A phenylalanine on one helix of the target, the only aromatic side chain in the site, sits among methionines, leucines and charged residues. The target is a DUF3562 domain-containing protein from Rhizobiaceae, possibly a single domain of it, and the binder is a nanobody. Every structure and binding effect described here is predicted by computation, not measured.

Target sequence: MPLEIDMTSDSFDKMVRFLVDDQAVSNDDIRAAIDELDEDLLTARYRSAPVPFERFRLRKVLRAVALERGVGCQSSNSG

Starting nanobody: QVQLVESGGGLVRTGGSLRLSCAASGSSSDLYIFKWYRQAPGLQREWIATILIGNDVIYASSVEGRFTGSRENEETVYLYLNNLEPEDTAVYYCEVFNLSTGASYWGQGTQVTVSS

Here is the predicted structure of the unmutated complex.
């Protein structure tokens, strides 16, 4: 794994808050972004391909945004 | 303090392409989120894309597939406008959001004019 990125839990929370409150980005936009990321991550997993750390971080951010907005998405627990 | 420098606008024919640039300066090494907007005369400002940390981009449905956002580095992003139509004529704005401070800054905008 590469060295830890300088994103703190405070920065994560601020990014989530920014996106939750951003009325320009619709619930449909959030869902589409999550679906695209999930598809990409599943494809990489099936091919045993490396995935950049920031894609996992982005997914966590977008899922938190969707949860706070009440957006339905296929976020099944994979634990 | 962050200062934005936008460039790349201009006049282009229908079906043409442009690359817009937005560069943030001000000696901050904080994490930046960049957003692109546009505003046509008499209309409300429309969000186009958000370039998140790294090179991940979320797009408005109206431009997905035609416009591509990318990050060159922590302080500079691009917006590639492809397959342009007259309805894409607008002033395009860049906004930068500093995740550490919560501050945001706007560029002055760059005019894109698409002729038939």
């Amino acid at each position: 794994m590469p060295l830890e990125i300088d994103m703190t839990s405070d920065s994560f929370d601020k990014m989530v808050r920014f996106l939750v409150d951003d009325q320009a980005v619709s619930n449909d936009d959030i869902r589409a972004a999550i679906d695209e990321l999930d598809e990409d991550l599943l494809t990489a997993r099936y091919r045993s391909a490396p995935v950049p750390f920031e894609r996992f971080r982005l997914r966590k951010v977008l899922r938190a945004v969707a949860l706070e907005r009440g957006v339905g998405c296929q976020s099944s627990n994979s634990g | 303090q962050v200062q934005l420098v936008e460039s790349g606008g201009g006049l282009v024919r229908t079906g043409g392409s442009l690359r817009l640039s937005c560069a943030a300066s001000g000696s901050s090494s904080d994490l930046y989120i960049f957003k692109w907007y546009r505003q046509a005369p008499g209309l409300q400002r429309e969000w186009i894309a958000t370039i998140l940390i790294g090179n991940d981009v979320i797009y408005a449905s109206s431009v997905e597939g035609r416009f591509t956002g990318s990050r060159e580095n922590e302080e500079t992003v691009y917006l590639y406008l492809n397959n342009l139509e007259p309805e894409d004529t607008a002033v395009y704005y860049c906004e930068v959001f500093n995740l550490s401070t919560g501050a945001s800054y706007w560029g002055q905008g760059t005019q894109v004019t698409v002729s038939s």

Numbering runs sequentially along each chain, without an antibody scheme. The phenylalanine is target F18, and the binder initially surrounds it with I33 and K35 from CDR1 and F97 from CDR3. CDR2 lies against target M7, M15, L19, R55 and L58, while framework W47 rests on target A24, V25 and D29. Each trial alters the incumbent, the best design so far, and is judged against it.

## Trial 1: I53Y/D56H

With I53Y/D56H in CDR2, predicted affinity falls sharply. Binder I53 had packed against target M7 and M15, and D56 had formed a salt bridge with target R55. The variant has no reliable pose, so its contacts cannot tell us which change is responsible. The starting design remains the incumbent.

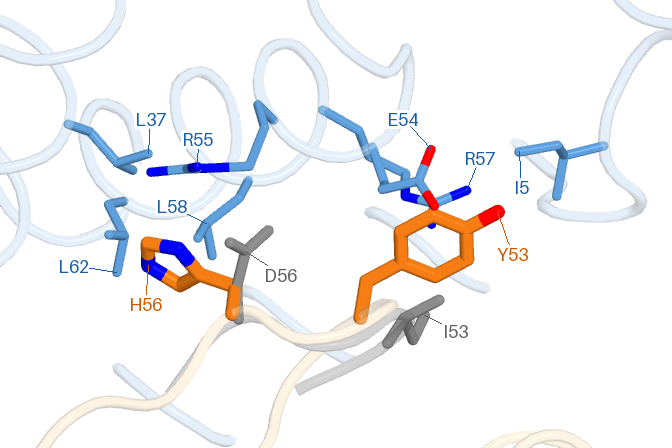
I53Y/D56H laid onto the earlier pose near target R55, R57 and L58, with old side chains gray, new ones orange and target residues blue. In every panel, a dashed line is a polar contact in that particular model; the discussion ignores those that don't recur across predictions.

## Trial 2: F97K/L99F

The CDR3 pair F97K/L99F leaves predicted affinity about level. Binder K97 still lies against target F18, as a lysine's hydrocarbon stem can, and F99 adds F18 to the leucine's partners, target K14 and M15. The pose shifts, moving the salt bridge of binder D56 from target R55 to R57. Gains and losses may cancel, and neither change is kept.

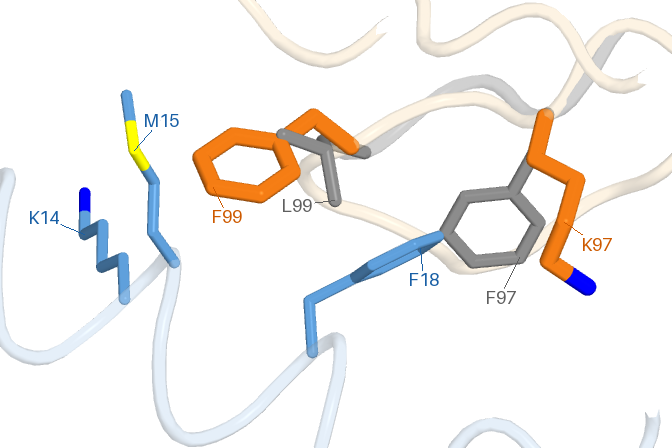
F97K/L99F beside target K14, M15 and F18, with the old binder laid onto the new pose.

## Trial 3: D56Y

Predicted affinity rises with D56Y. The binder gives up its salt bridge to target R55, but the tyrosine keeps L58, reaches across to target A33, E36 and L37, and hydrogen-bonds to E36. Binder G54 also gains a backbone hydrogen bond to target R55. Covering nonpolar surface is probably worth more here than the charge pair, and the variant becomes the incumbent.

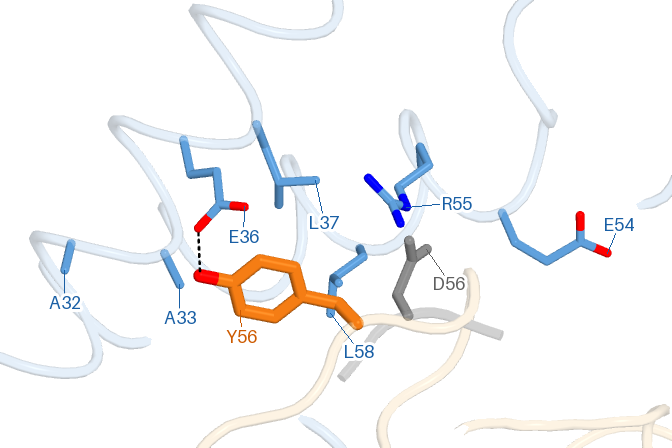
D56Y among target A33, E36, L37, R55 and L58.

## Trial 4: I53V

Trimming the binder with I53V makes predicted affinity fall. In the incumbent, this isoleucine touches target M15, R57 and L58, whereas valine retains only M15. Valine is just one carbon smaller, but that carbon seems necessary to span the gap between the two target helices. I53 stays.

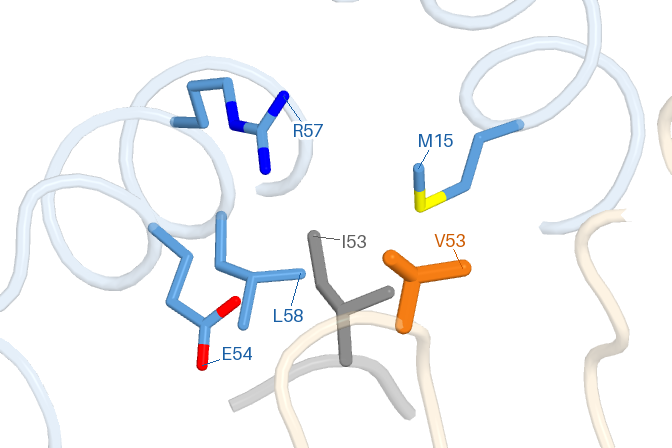
I53V with target M15, R57 and L58.

## Trial 5: G102F

G102F goes into CDR3, and predicted affinity falls. The glycine only grazed target K14, while the new ring lies against target K14 and R17. Elsewhere, binder I33 and L52 lose target M15, and I53 loses target R57. Added contact at the charged rim apparently fails to repay looser central packing, and the change is dropped.

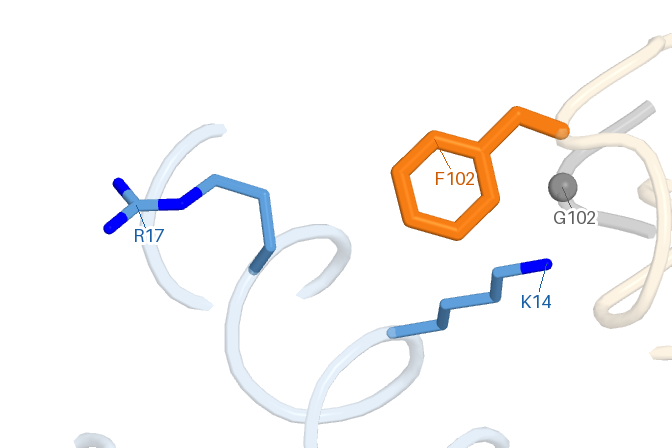
G102F next to target K14 and R17.

## Trial 6: I53P

Under I53P, predicted affinity falls. Like valine, proline keeps target M15 but lets go of R57 and L58. The pose also shifts, and binder G54 loses its backbone hydrogen bond to target R55. Shorter reach is again a likely cause, perhaps compounded by proline's constraint on the loop. The incumbent stands.

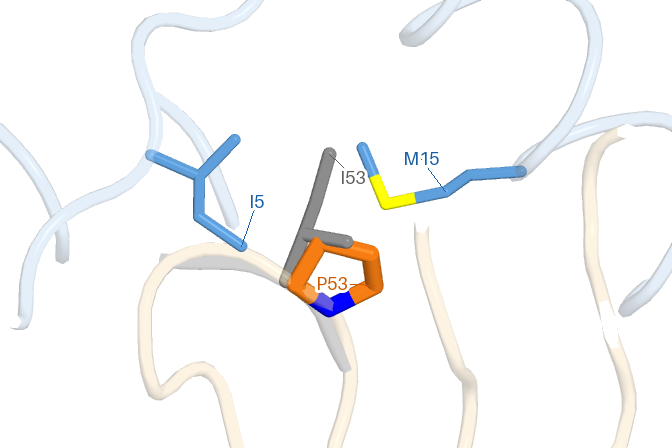
I53P near target I5 and M15, with the old binder laid onto the new pose.

## Trial 7: K35W

K35W in CDR1 brings a steep fall in predicted affinity. The binder's lysine had done two jobs, laying its stem on target F18 and pairing its charge with target D22. Tryptophan cannot form that salt bridge and may be too bulky, though without a trustworthy pose both explanations are tentative. K35 is retained.

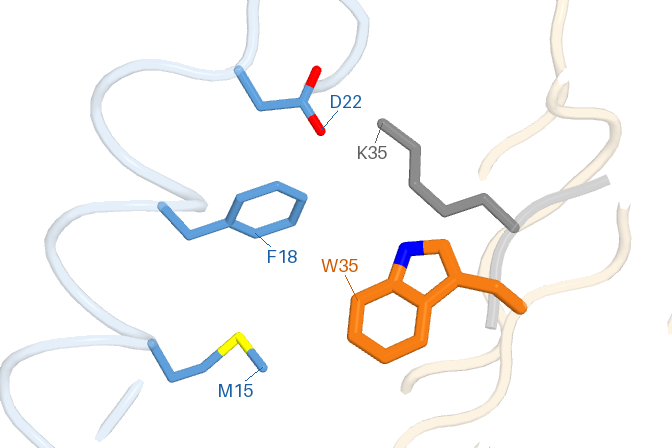
K35W with target M15, F18 and D22.

## Trial 8: L52F/I53L

When L52F/I53L is tried, predicted affinity falls a long way. Binder L52 had nestled against target M15, L19 and L58, with I53 beside it, and the variant yields no dependable pose. Both replacements are hydrophobic, which suggests that shape matters here, but their effects cannot be separated. Both are discarded.

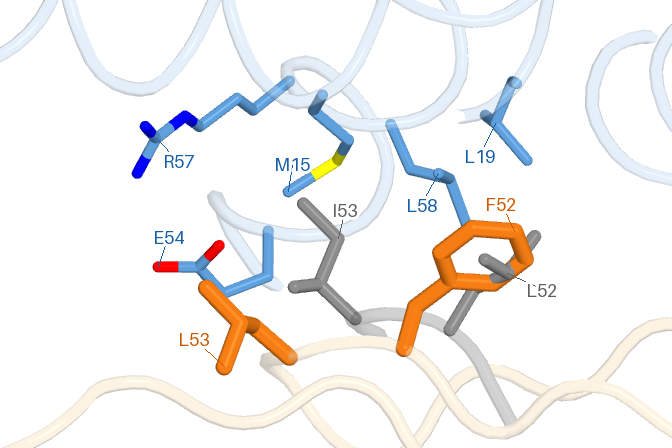
L52F/I53L near target M15, L19, R57 and L58.

## Trial 9: Y56D/F97K

For Y56D/F97K, predicted affinity falls. In a shifted pose, the restored aspartate pairs with target R57 and touches E54 and L58, but abandons the tyrosine's patch at target A33, E36 and L37. Binder K97 keeps target F18 and loses K14. The result agrees with trial 3, although the lysine may share the cost. The incumbent keeps Y56 and F97.

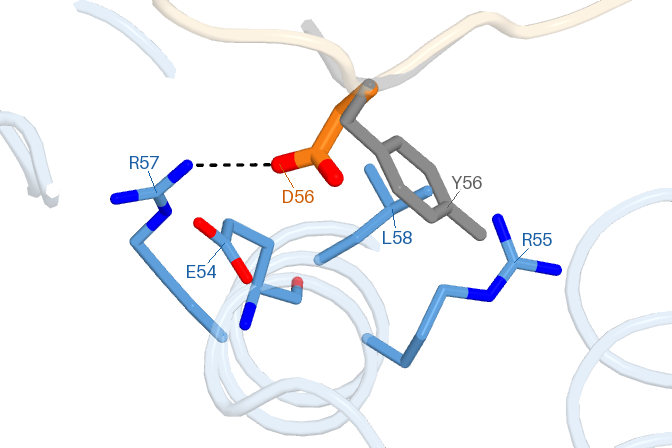
Y56D beside target E54, R57 and L58, with the old binder laid onto the new pose.

## Trial 10: L52I/G54D

L52I/G54D makes predicted affinity fall heavily. Binder I52 holds target L58 but loses M15 and L19. Binder G54 had made a backbone hydrogen bond to target R55, and the aspartate instead puts a negative charge against target E54. Lost packing and charge repulsion could each contribute, and neither change goes forward.

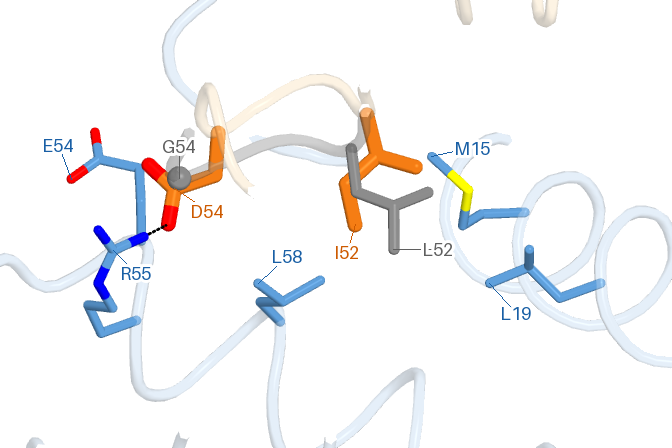
L52I/G54D with target M15, L19, E54, R55 and L58.

## Trial 11: L31I/Y56M

With L31I/Y56M, predicted affinity rises. In CDR1, binder I31 leaves target M7 and only brushes S11. Binder M56 gives up the hydrogen bond to target E36 and, as the pose shifts, settles against target M15, E54, R57 and L58. A flexible nonpolar chain plausibly suits this groove, although the trial does not isolate it. Both changes enter the incumbent.

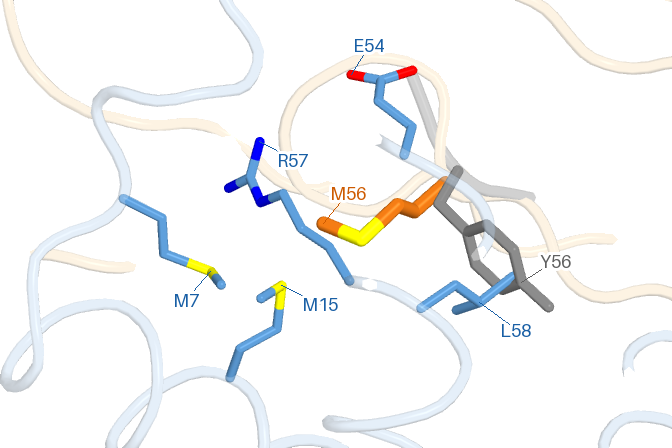
Y56M among target M15, E54, R57 and L58, with the old binder laid onto the new pose.

## Trial 12: N55F/L99F

Predicted affinity falls markedly on making N55F/L99F. Binder N55 had a backbone hydrogen bond to target E54, which F55 scarcely touches in the shifted pose. Binder F99 keeps target K14 and adds M15. Because L99F was tolerated in trial 2, suspicion leans toward position 55, but the background differed there. The pair is set aside.

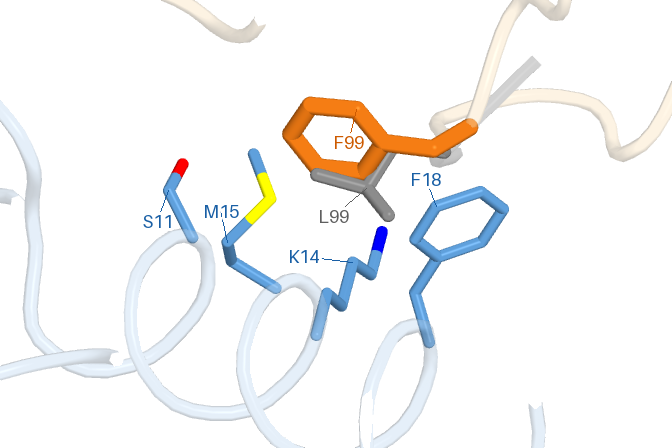
L99F near target S11, K14, M15 and F18.

## Trial 13: M56D

M56D alone produces a large fall in predicted affinity. The binder's aspartate regains the original salt bridge with target R55 and still touches L58, but the methionine's packing against target M15, E54 and R57 disappears. As in trial 3, nonpolar coverage appears to outweigh a charge pair at this position. M56 stays.

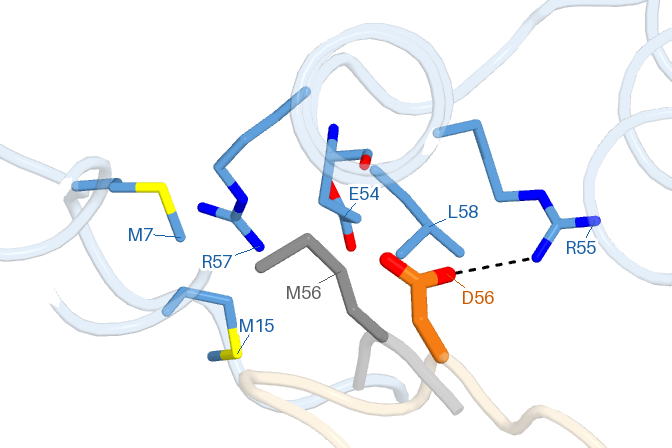
M56D with target M15, E54, R55, R57 and L58.

## Trial 14: N55Y/I58V

After N55Y/I58V, predicted affinity falls sharply. Binder Y55 loses the backbone hydrogen bond to target E54 and finds no lasting partner. Binder I58 had packed on target V25, A33 and L62, whereas the smaller valine merely skims target A33, L58 and L62. A new hydrogen bond from binder S61 to target D29 evidently does not compensate, and the incumbent holds.

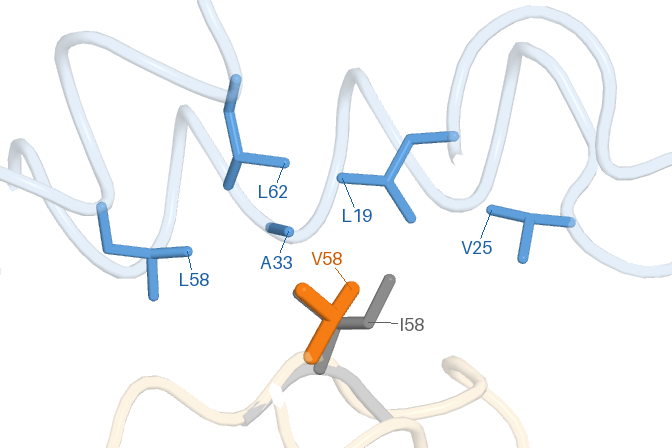
I58V near target V25, A33, L58 and L62.

## Trial 15: I33M/M56Y

The combination I33M/M56Y sees predicted affinity fall steeply. Binder M33 touches target F18 just as isoleucine did. Y56 returns to target A33 and E36, hydrogen bond included, and leaves M15, E54 and R57. The contacts do not explain so large a loss, and either change could be behind it. Neither is adopted.

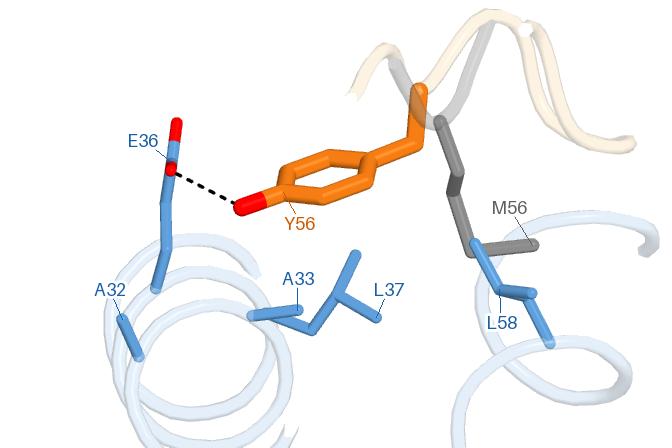
M56Y beside target A33, E36, L37 and L58, with the old binder laid onto the new pose.

## Trial 16: I58F/L99A

With I58F/L99A, predicted affinity rises. Binder F58 keeps target V25 and A33 and exchanges L62 for D29, while A99 touches target M15 instead of K14. The pose shifts, and binder I33, L52 and I53 regain target M15, L58 and R57, respectively. A broader side chain at one edge and a smaller one at the other may let the center seat better, though neither earns the credit alone. Both are kept.

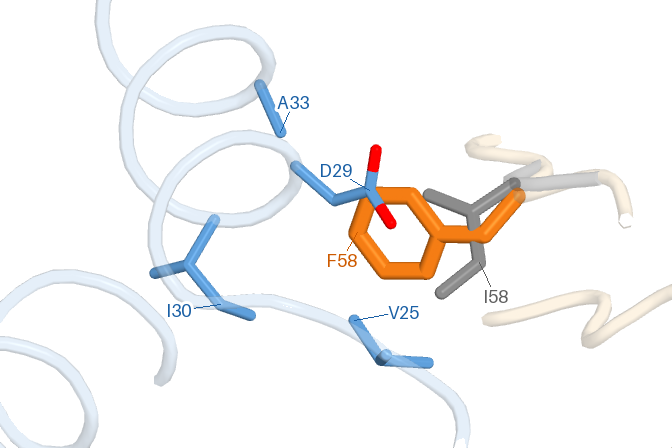
I58F against target V25, D29, I30 and A33, with the old binder laid onto the new pose.

## What the predictions favor

The best design comes from trial 16 and differs from the start by L31I/D56M/I58F/L99A. Its modelled interface is confident, and its predicted affinity is far above that of the starting nanobody.

Final nanobody: QVQLVESGGGLVRTGGSLRLSCAASGSSSDIYIFKWYRQAPGLQREWIATILIGNMVFYASSVEGRFTGSRENEETVYLYLNNLEPEDTAVYYCEVFNASTGASYWGQGTQVTVSS

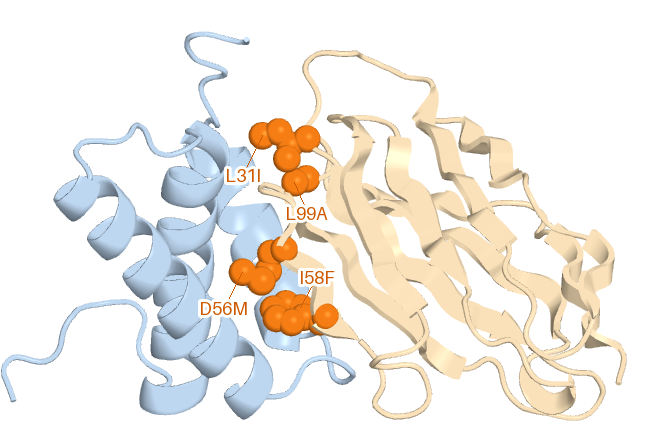
The whole final complex, with the target pale blue, the binder pale orange and side chains that differ from the start as orange spheres.

The predictions favor close nonpolar packing over target M15, F18, L19 and L58. Binder I33 and F97 cover F18, together with K35, whose positive charge also meets target D22. In CDR2, L52 and I53 fill the space between the target's helices, and no replacement tried at either position does as well.

Binder position 56 prefers a large uncharged side chain to aspartate, and the final methionine lies on target A33, L37 and L58. Beside it, F58 and framework W47 cover the patch around target V25. A small alanine suffices at binder position 99, although its benefit and that of F58 are seen only together.

The predictions argue against shortening binder I53, putting tryptophan in place of K35, adding a ring at 102, or trading packing at 56 for a salt bridge. Less certainly, since each was tried only alongside another change, they also discourage aromatics at binder position 55 and an acidic residue at 54 facing the target's E54.